# Mutating a minibinder against a plasmid replication protein

Target, a plasmid replication protein: MIKKRNWGAVIYPESAPVDWIDILKIKGITFAVSPLHDKDLDNGSNGTQLKKAHYHIIMCFDGPVTDKTVNDLLHSLNQPIGIPLESVRGYYRYFTHKDNPEKYQYDEKEIRLFNGFDVSDVLNGFEVYQHMKEIQNLIIENDIIEYCDLIDYLLINDYGELWNVACSHTLFFNSYITSKRHAYEKSLK

Starting binder: RSIREFREMLEEARRMFDGGDFKNAYAALVELQEELDEADDDDDDEEIEALKAAAFELLIEVAARYQ

Backbone model:
Amino acid sequence: MIKKRNWGAVIYPESAPVDWIDILKIKGITFAVSPLHDKDLDNGSNGTQLKKAHYHIIMCFDGPVTDKTVNDLLHSLNQPIGIPLESVRGYYRYFTHKDNPEKYQYDEKEIRLFNGFDVSDVLNGFEVYQHMKEIQNLIIENDIIEYCDLIDYLLINDYGELWNVACSHTLFFNSYITSKRHAYEKSLK
Amino acid sequence: RSIREFREMLEEARRMFDGGDFKNAYAALVELQEELDEADDDDDDEEIEALKAAAFELLIEVAARYQ
């Protein structure tokens, strides 16, 4: 018996229910979904053929759950058994092959986060810094003048990681947006 | 455990996988992941990180085959 709070899994959209993401959302499971891995090489074919398209997911539970609990869930979705995680950050980085430079590098903007998945546990300080810079650039490029407009913009454009970083830095971005308006008004004189 | 011993554990799990013994390969890799995680807390080098990644990658493949 394996008991962990955090579990990885592979989801094959070819065999999964069409609404598998909604099923997990409705069950209240905190989870993250990788970009679609449709460019991974199948080493069993001497690197000439692609693996079947799949997602990687991380499920985070409020307390330790058994492998039976996780595997019953995954079986109900017609998917392979779960992967107990020692490191959520490690599997999260695997979503884009960040630590595997020899493999295809997927775009982190395609990572989707559900039911309060906390990026503060998976992004280091430098990565948060880069996300904050990107958010500031979006504020400038889109002339965002209210914090709620920033949050709506990030949500509507499906920028899951940026949305989470902006939501966890409310005071900073609200102050930044307010200060930019004040500086602009001052320059009109 | 030494780096060589970790490599031997990974190779044994790989042999189990290649031979179709997915249940034992899964159990071996779960144990290996736990032990590598403990070793990484000692601030060991890139070889521990490479082993963690390789073991993890194999565990993903094993899980895909294990019913």
């Amino acid at each position: 018996m394996i008991k962990k709070r955090n579990w990885g899994a592979v989801i094959y959209p070819e065999s999964a229910p069409v609404d598998w993401i909604d099923i997990l959302k409705i069950k209240g499971i905190t989870f993250a979904v990788s970009p679609l891995h449709d460019k991974d090489l199948d080493n069993g074919s001497n690197g000439t053929q692609l693996k079947k398209a799949h997602y990687h997911i991380i499920m985070c539970f409020d307390g330790p759950v058994t492998d039976k609990t996780v595997n019953d869930l995954l079986h109900s979705l017609n998917q392979p058994i779960g992967i107990p995680l020692e490191s959520v950050r490690g599997y999260y980085r695997y979503f884009t092959h960040k630590d595997n430079p020899e493999k295809y590098q997927y775009d982190e903007k395609e990572i989707r986060l559900f039911n309060g998945f906390d990026v503060s546990d998976v992004l280091n300080g430098f990565e948060v810094y880069q996300h904050m810079k990107e958010i500031q650039n979006l504020i400038i490029e889109n002339d965002i003048i209210e914090y709620c407009d920033l949050i709506d913009y990030l949500l509507i454009n499906d920028y899951g990681e940026l949305w989470n970083v902006a939501c966890s830095h409310t005071l900073f971005f609200n102050s930044y947006i307010t200060s930019k308006r004040h500086a602009y008004e001052k320059s009109l004189k | 455990r030494s780096i060589r011993e970790f490599r031997e554990m990974l190779e044994e799990a790989r042999r189990m996988f290649d031979g179709g013994d997915f249940k034992n390969a899964y159990a071996a890799l779960v144990e290996l992941q736990e032990e590598l995680d403990e070793a990484d807390d000692d601030d060991d080098d890139e070889e521990i990180e490479a082993l963690k990644a390789a073991a993890f990658e194999l565990l993903i493949e094993v899980a895909a085959r294990y019913q």

The structures and effects described here are computed predictions, not measurements, and may not reflect real binding.

## Asp37→Asn

The binder's Asp37, on helix 2, rests against the target's Glu86, putting two negative charges together. What happens to binding with Asp37→Asn?

Prediction: Binding stays about the same.

Asn37 hydrogen-bonds to Glu86, but easing this repulsion seems to matter little. The starting binder remains the parent sequence.

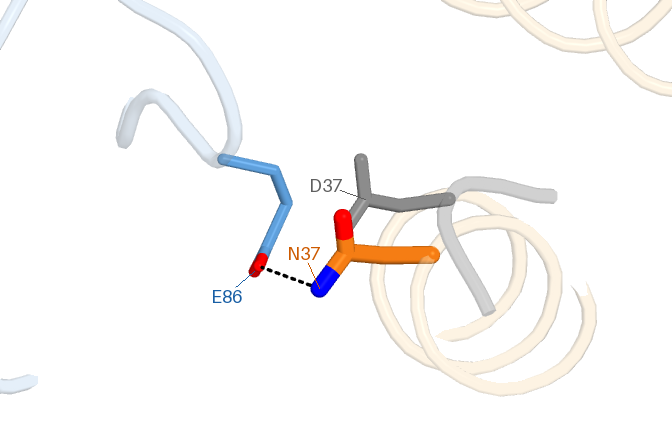
Asp37→Asn beside Glu86, with the old side chain in gray, the new one in orange and the target in blue. These views use one predicted model apiece and draw its polar contacts as dashes; the text counts only contacts that most of the models share.

## Val30→Ile/Glu34→Asp/Ala63→Arg

On binder helix 2, Val30 touches the target's Ile2 and Pro84, and Glu34 lies near its Glu86. Ala63, on helix 3, meets the target's Ile83. Do these mutations make a weaker binder?

Prediction: Yes, a much weaker one.

No reliable pose emerges, so there are no contacts to interpret. A long, charged arginine may fit poorly where alanine met a hydrophobic side chain, but the cause is not isolated. The mutant is dropped.

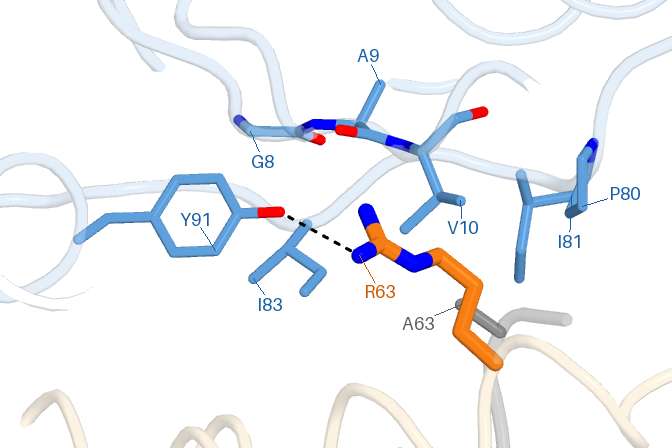
Ala63→Arg among target residues including Val10, Ile81, Ile83 and Tyr91.

## Glu34→Lys

The binder's Glu34 shares its negative charge with the target's nearby Glu86. Does reversing that charge gain or lose affinity?

Prediction: Neither gain nor loss.

Lys34 only grazes Glu86 and forms no salt bridge, which may explain the lack of benefit. The parent sequence stands.

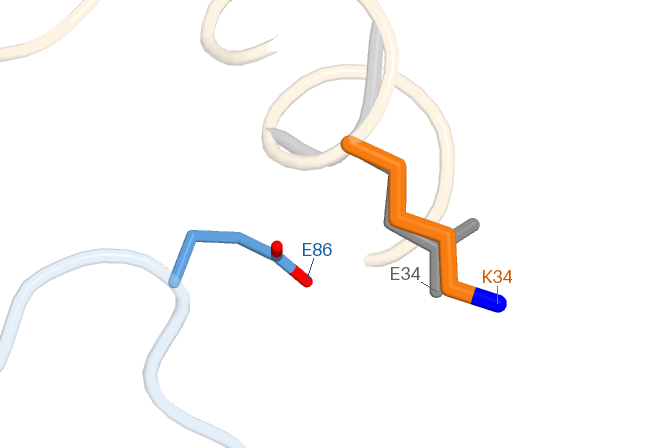
Glu34→Lys near the target's Glu86, with the old binder superimposed on the new pose.

## Val30→Trp

The binder's Val30 makes hydrophobic contact with the target's Ile2 and Pro84. Does the much bulkier tryptophan compromise binding?

Prediction: No, binding is intact.

Trp30 keeps both partners and reaches the target's Lys4 and Glu86. Elsewhere, binder Ala64 meets target Val10 and binder Tyr66 forms a backbone hydrogen bond with target Ile81, while binder Phe56 leaves target Tyr94. There appears to be room for bulk but no net reward, and the mutation is not kept.

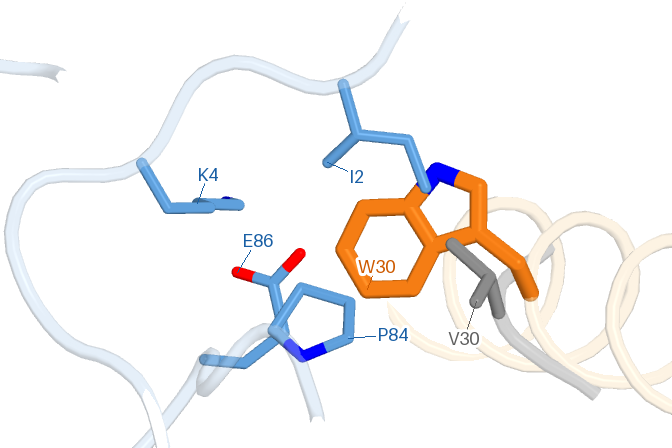
Val30→Trp with the target's Ile2, Lys4, Pro84 and Glu86.

## Tyr26→Phe/Val30→Ile/Glu57→Ala

Tyr26, on binder helix 2, lies against the target's Ile81 and hydrogen-bonds to its Gly82 backbone. Val30 touches target Ile2 and Pro84, and Glu57, on helix 3, forms a salt bridge with target Lys103. How does binding respond to these mutations?

Prediction: Binding decreases sharply.

Phe26 still meets Ile81 but lacks the hydroxyl for the hydrogen bond. Ile30 retains only Pro84, and Ala57 cannot form a salt bridge. The lost polar contacts are plausible causes, although Ile30 has now appeared in both weakened mutants and could contribute. None is carried forward.

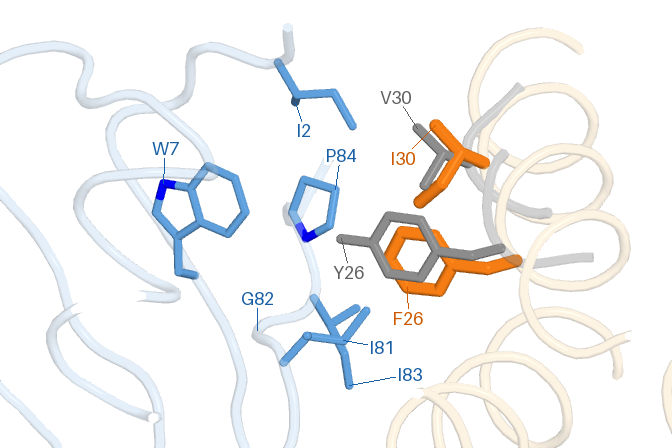
Tyr26→Phe and Val30→Ile near the target's Ile2, Ile81, Gly82 and Pro84.

## Glu57→Asp

The binder's Glu57 pairs with the target's Lys103. Aspartate has the same charge but is one carbon shorter. Does it make a weaker binder?

Prediction: Not weaker; stronger, in fact.

Asp57 keeps the salt bridge and also lies against the target's Tyr94 and hydrogen-bonds to it. The shorter side chain probably places its carboxylate where it can serve both partners. Binder Ala53 and Phe56 gain contact with target Asp99 and Gly90, respectively, while binder Val30 leaves target Ile2 and binder Ile60 leaves target Ile83. This mutant becomes the parent sequence.

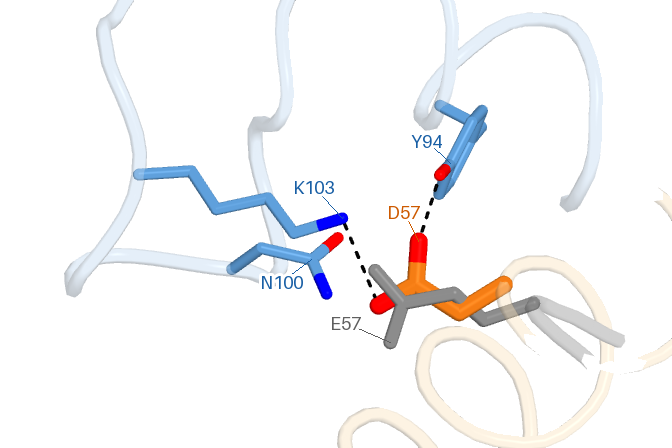
Glu57→Asp with the target's Tyr94, Asn100 and Lys103.

## Glu34→Phe/Glu61→His/Tyr66→Phe

In the new parent sequence, Glu34 forms a salt bridge with the target's Lys4 while still near its Glu86. Glu61, on helix 3, pairs with target Lys51, and Tyr66, in the binder's tail, touches target Ile81. Does this mutant gain or lose affinity?

Prediction: It loses a great deal of affinity.

Phe34 rests on Glu86, His61 hydrogen-bonds to Lys51, and Phe66 stays on Ile81. Both salt bridges are gone, and binder Phe56 slips off target Tyr94. Removing acids from beside the lysines may be costly, but no single mutation can be blamed. The parent sequence is retained.

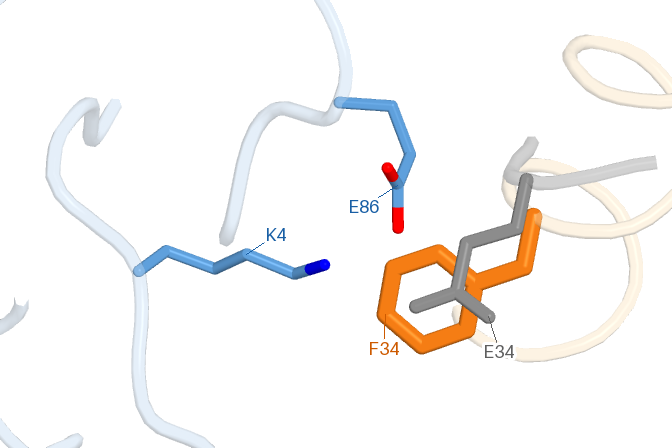
Glu34→Phe with the target's Lys4 and Glu86.

## Asp41→Pro/Ala54→His/Glu61→Asp

Asp41 sits in a binder loop with no lasting target contact. On helix 3, Ala54 just brushes the target's Asn100, and Glu61 pairs with its Lys51. Do these mutations compromise binding?

Prediction: They don't; they strengthen it.

His54 hydrogen-bonds to target Glu102, and Asp61 preserves the Lys51 salt bridge. Pro41 makes no steady contact, but nearby binder Asp43 now touches target Arg89 and forms a backbone hydrogen bond with target Asn124. Proline may stiffen the loop in a useful shape, though the credit cannot be divided. All three mutations enter the parent sequence.

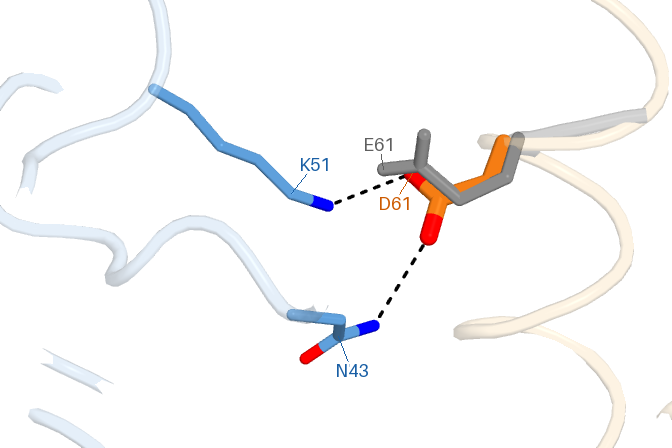
Glu61→Asp with the target's Asn43 and Lys51.

## Glu34→Arg

The binder's Glu34 still pairs with the target's Lys4, though it is no longer close to Glu86. What does arginine here do to binding?

Prediction: Binding stays put.

Arg34 gives up the salt bridge and leans on Glu86. With either charge tolerated at this position, the link to Lys4 looks dispensable. The parent sequence keeps Glu34.

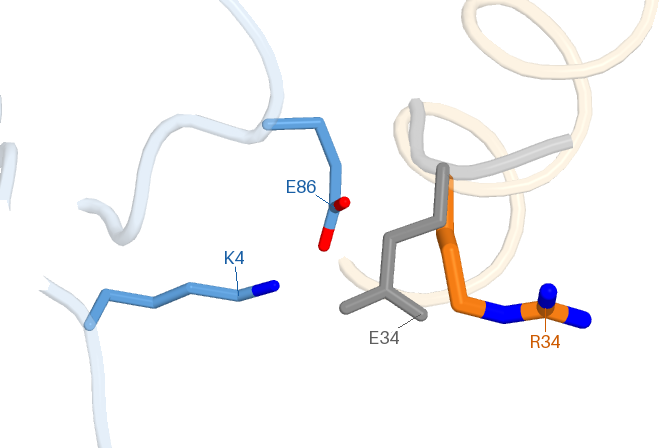
Glu34→Arg with the target's Lys4 and Glu86.

## Val30→Leu

The binder's Val30 now touches only the target's Pro84. Does the longer leucine make a weaker binder?

Prediction: Not weaker, just about equivalent.

Leu30 also meets only Pro84, so its extra carbon finds no new partner. A few contacts elsewhere lapse, including binder Glu34 with target Lys4 and binder Asp43 with target Asn124, at little apparent cost. Val30 stays.

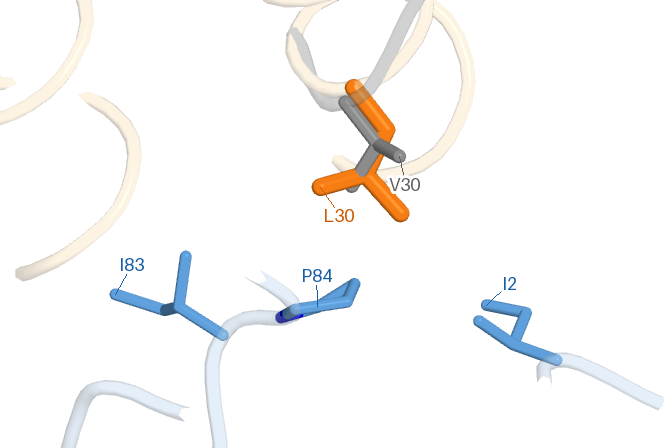
Val30→Leu near the target's Ile2, Ile83 and Pro84.

## Asp37→Phe/Ala50→Ser/Ile60→Asn

The binder's Asp37 skims the target's Glu86 and Ser87, and Ala50, on helix 3, skims its Asp99. Further along that helix, Ile60 nestles against target Val10, His56, Tyr91 and Tyr94. Is affinity gained or lost with these mutations?

Prediction: Affinity is lost, by a large margin.

Phe37 lies on Glu86, and Ser50 has no stable partner. Asn60 hydrogen-bonds to His56 and Tyr91 and touches target Ile83, but leaves Val10 and Tyr94. Binder Asp43 loses both its contacts, and binder Glu49 loses a salt bridge to target Arg93. The contacts do not single out a cause, and the mutant is set aside.

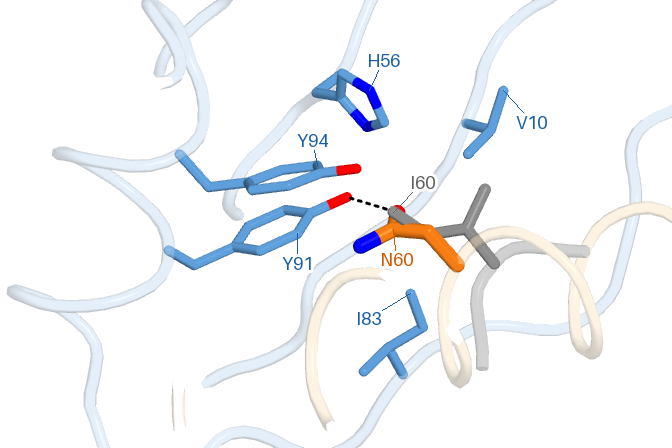
Ile60→Asn with the target's Val10, His56, Ile83, Tyr91 and Tyr94.

## Glu49→Met/Ala53→Gly/Ile60→Asn

On binder helix 3, Glu49 forms salt bridges with the target's Arg89 and Arg93 but also sits near its acidic Asp99. Ala53 touches Asp99, and Ile60 occupies the patch around target Val10 and Tyr91. Is binding compromised in this mutant?

Prediction: No, binding holds at about the same level.

Met49 rests on Asp99, Gly53 has little contact, and Asn60 touches Val10 and hydrogen-bonds to Tyr91. Asparagine can therefore be accommodated here, suggesting that the previous loss involved Phe37, Ser50 or the combination. The parent sequence is unchanged.

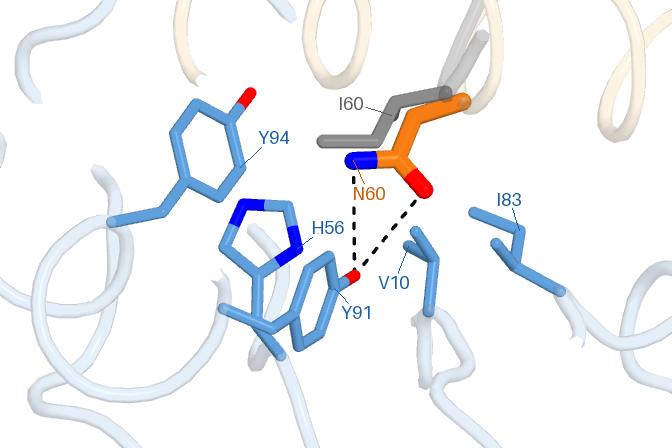
Ile60→Asn amid the target's Val10, His56, Ile83, Tyr91 and Tyr94.

## Glu49→Met

The binder's Glu49 lies among the target's Arg89, Arg93 and Asp99. What happens to binding when it alone becomes methionine?

Prediction: Binding barely moves.

Met49 lies against Arg93 and Asp99. Losing the salt bridges may be offset by this packing and by relief of the repulsion from Asp99. Glu49 is retained.

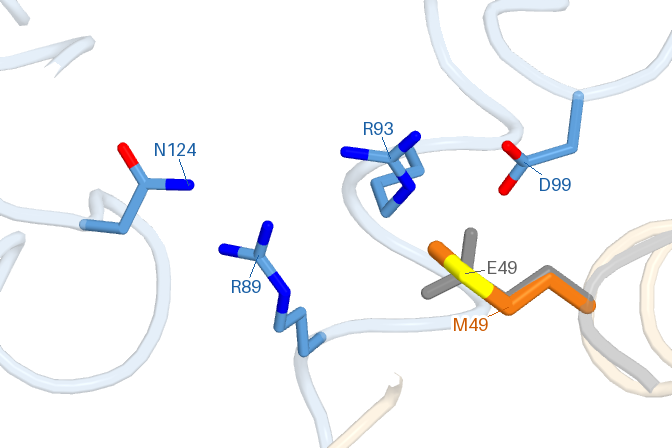
Glu49→Met with the target's Arg89, Arg93, Asp99 and Asn124.

## Ala53→Gly

The methyl group of the binder's Ala53 touches the target's Asp99. Does removing it make a weaker binder?

Prediction: No, a roughly equal one.

Gly53 only brushes target Tyr94 and Asn100, while binder Ala50 gains a backbone hydrogen bond with Asn100. That may compensate for the lost contact and for glycine's tendency to loosen helices. Ala53 stays.

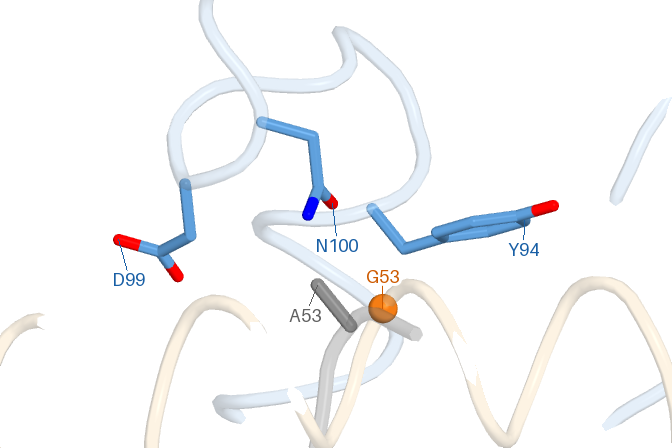
Ala53→Gly near the target's Tyr94, Asp99 and Asn100.

## Ile3→Leu/Glu49→Met/Ala53→Gly

Ile3, on binder helix 1, has no persistent target contact. Glu49 pairs with the target's Arg89 and Arg93, and Ala53 meets its Asp99. Does this combination gain or lose affinity?

Prediction: Neither, to any clear degree.

Leu3 likewise finds no partner, Met49 touches Asp99, and Gly53 makes scant contact. Binder Ala50 and His54 hydrogen-bond to target Asn100, and binder Asp43 trades target Asn124 for Ser87. These exchanges seem to balance, and the parent sequence stands.

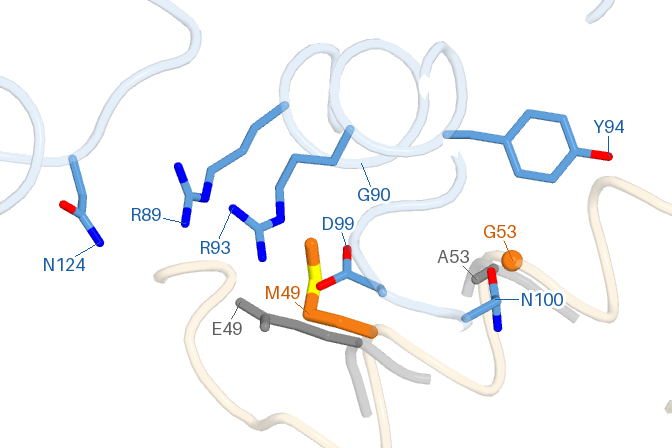
Glu49→Met and Ala53→Gly near the target's Arg89, Arg93, Tyr94, Asp99 and Asn100.

## The best design

The best design carries Asp41→Pro/Ala54→His/Glu57→Asp/Glu61→Asp. It is predicted to bind far better than the starting binder, with a confidently modelled interface.

Its sequence: RSIREFREMLEEARRMFDGGDFKNAYAALVELQEELDEADPDDDDEEIEALKAHAFDLLIDVAARYQ

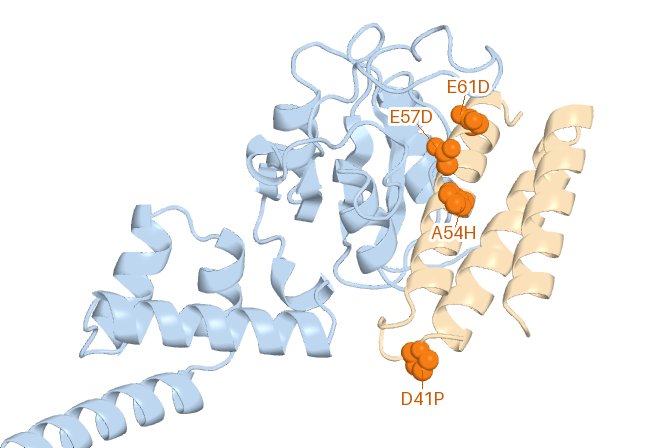
The final complex, with the target in pale blue, the binder in pale orange and the side chains that differ from the start as orange spheres.

## What this target wants from a binder

The predictions favor a largely hydrophobic center. Binder Phe56, Leu59 and Ile60 cover the target's Val10, Ile83, Leu85, Tyr91 and Tyr94, while binder Tyr26 and Tyr66 meet its Ile81. Phe56 and Leu59 were never mutated, so their importance is inferred from contacts, and position 60 accepts asparagine in one combination.

Around that center, the predictions favor short acids facing the target's lysines. The clearest case is binder Asp57, which engages both Lys103 and Tyr94 and improves predicted binding on its own. Binder Asp61 facing target Lys51, His54 facing target Glu102, and Pro41 in the loop are supported only as a group.

Binder positions 30, 34, 37, 49 and 53 each tolerate some single mutations without predicted gain, so an added contact or a relieved repulsion is not enough in itself. The predictions argue for caution about removing the acid at 57 or 61, deleting the hydroxyl of Tyr26 or Tyr66, or introducing Arg63, Ile30, Phe34 or Phe37. Each appears only in multiple mutants with much weaker predicted binding, so its individual cost is unknown.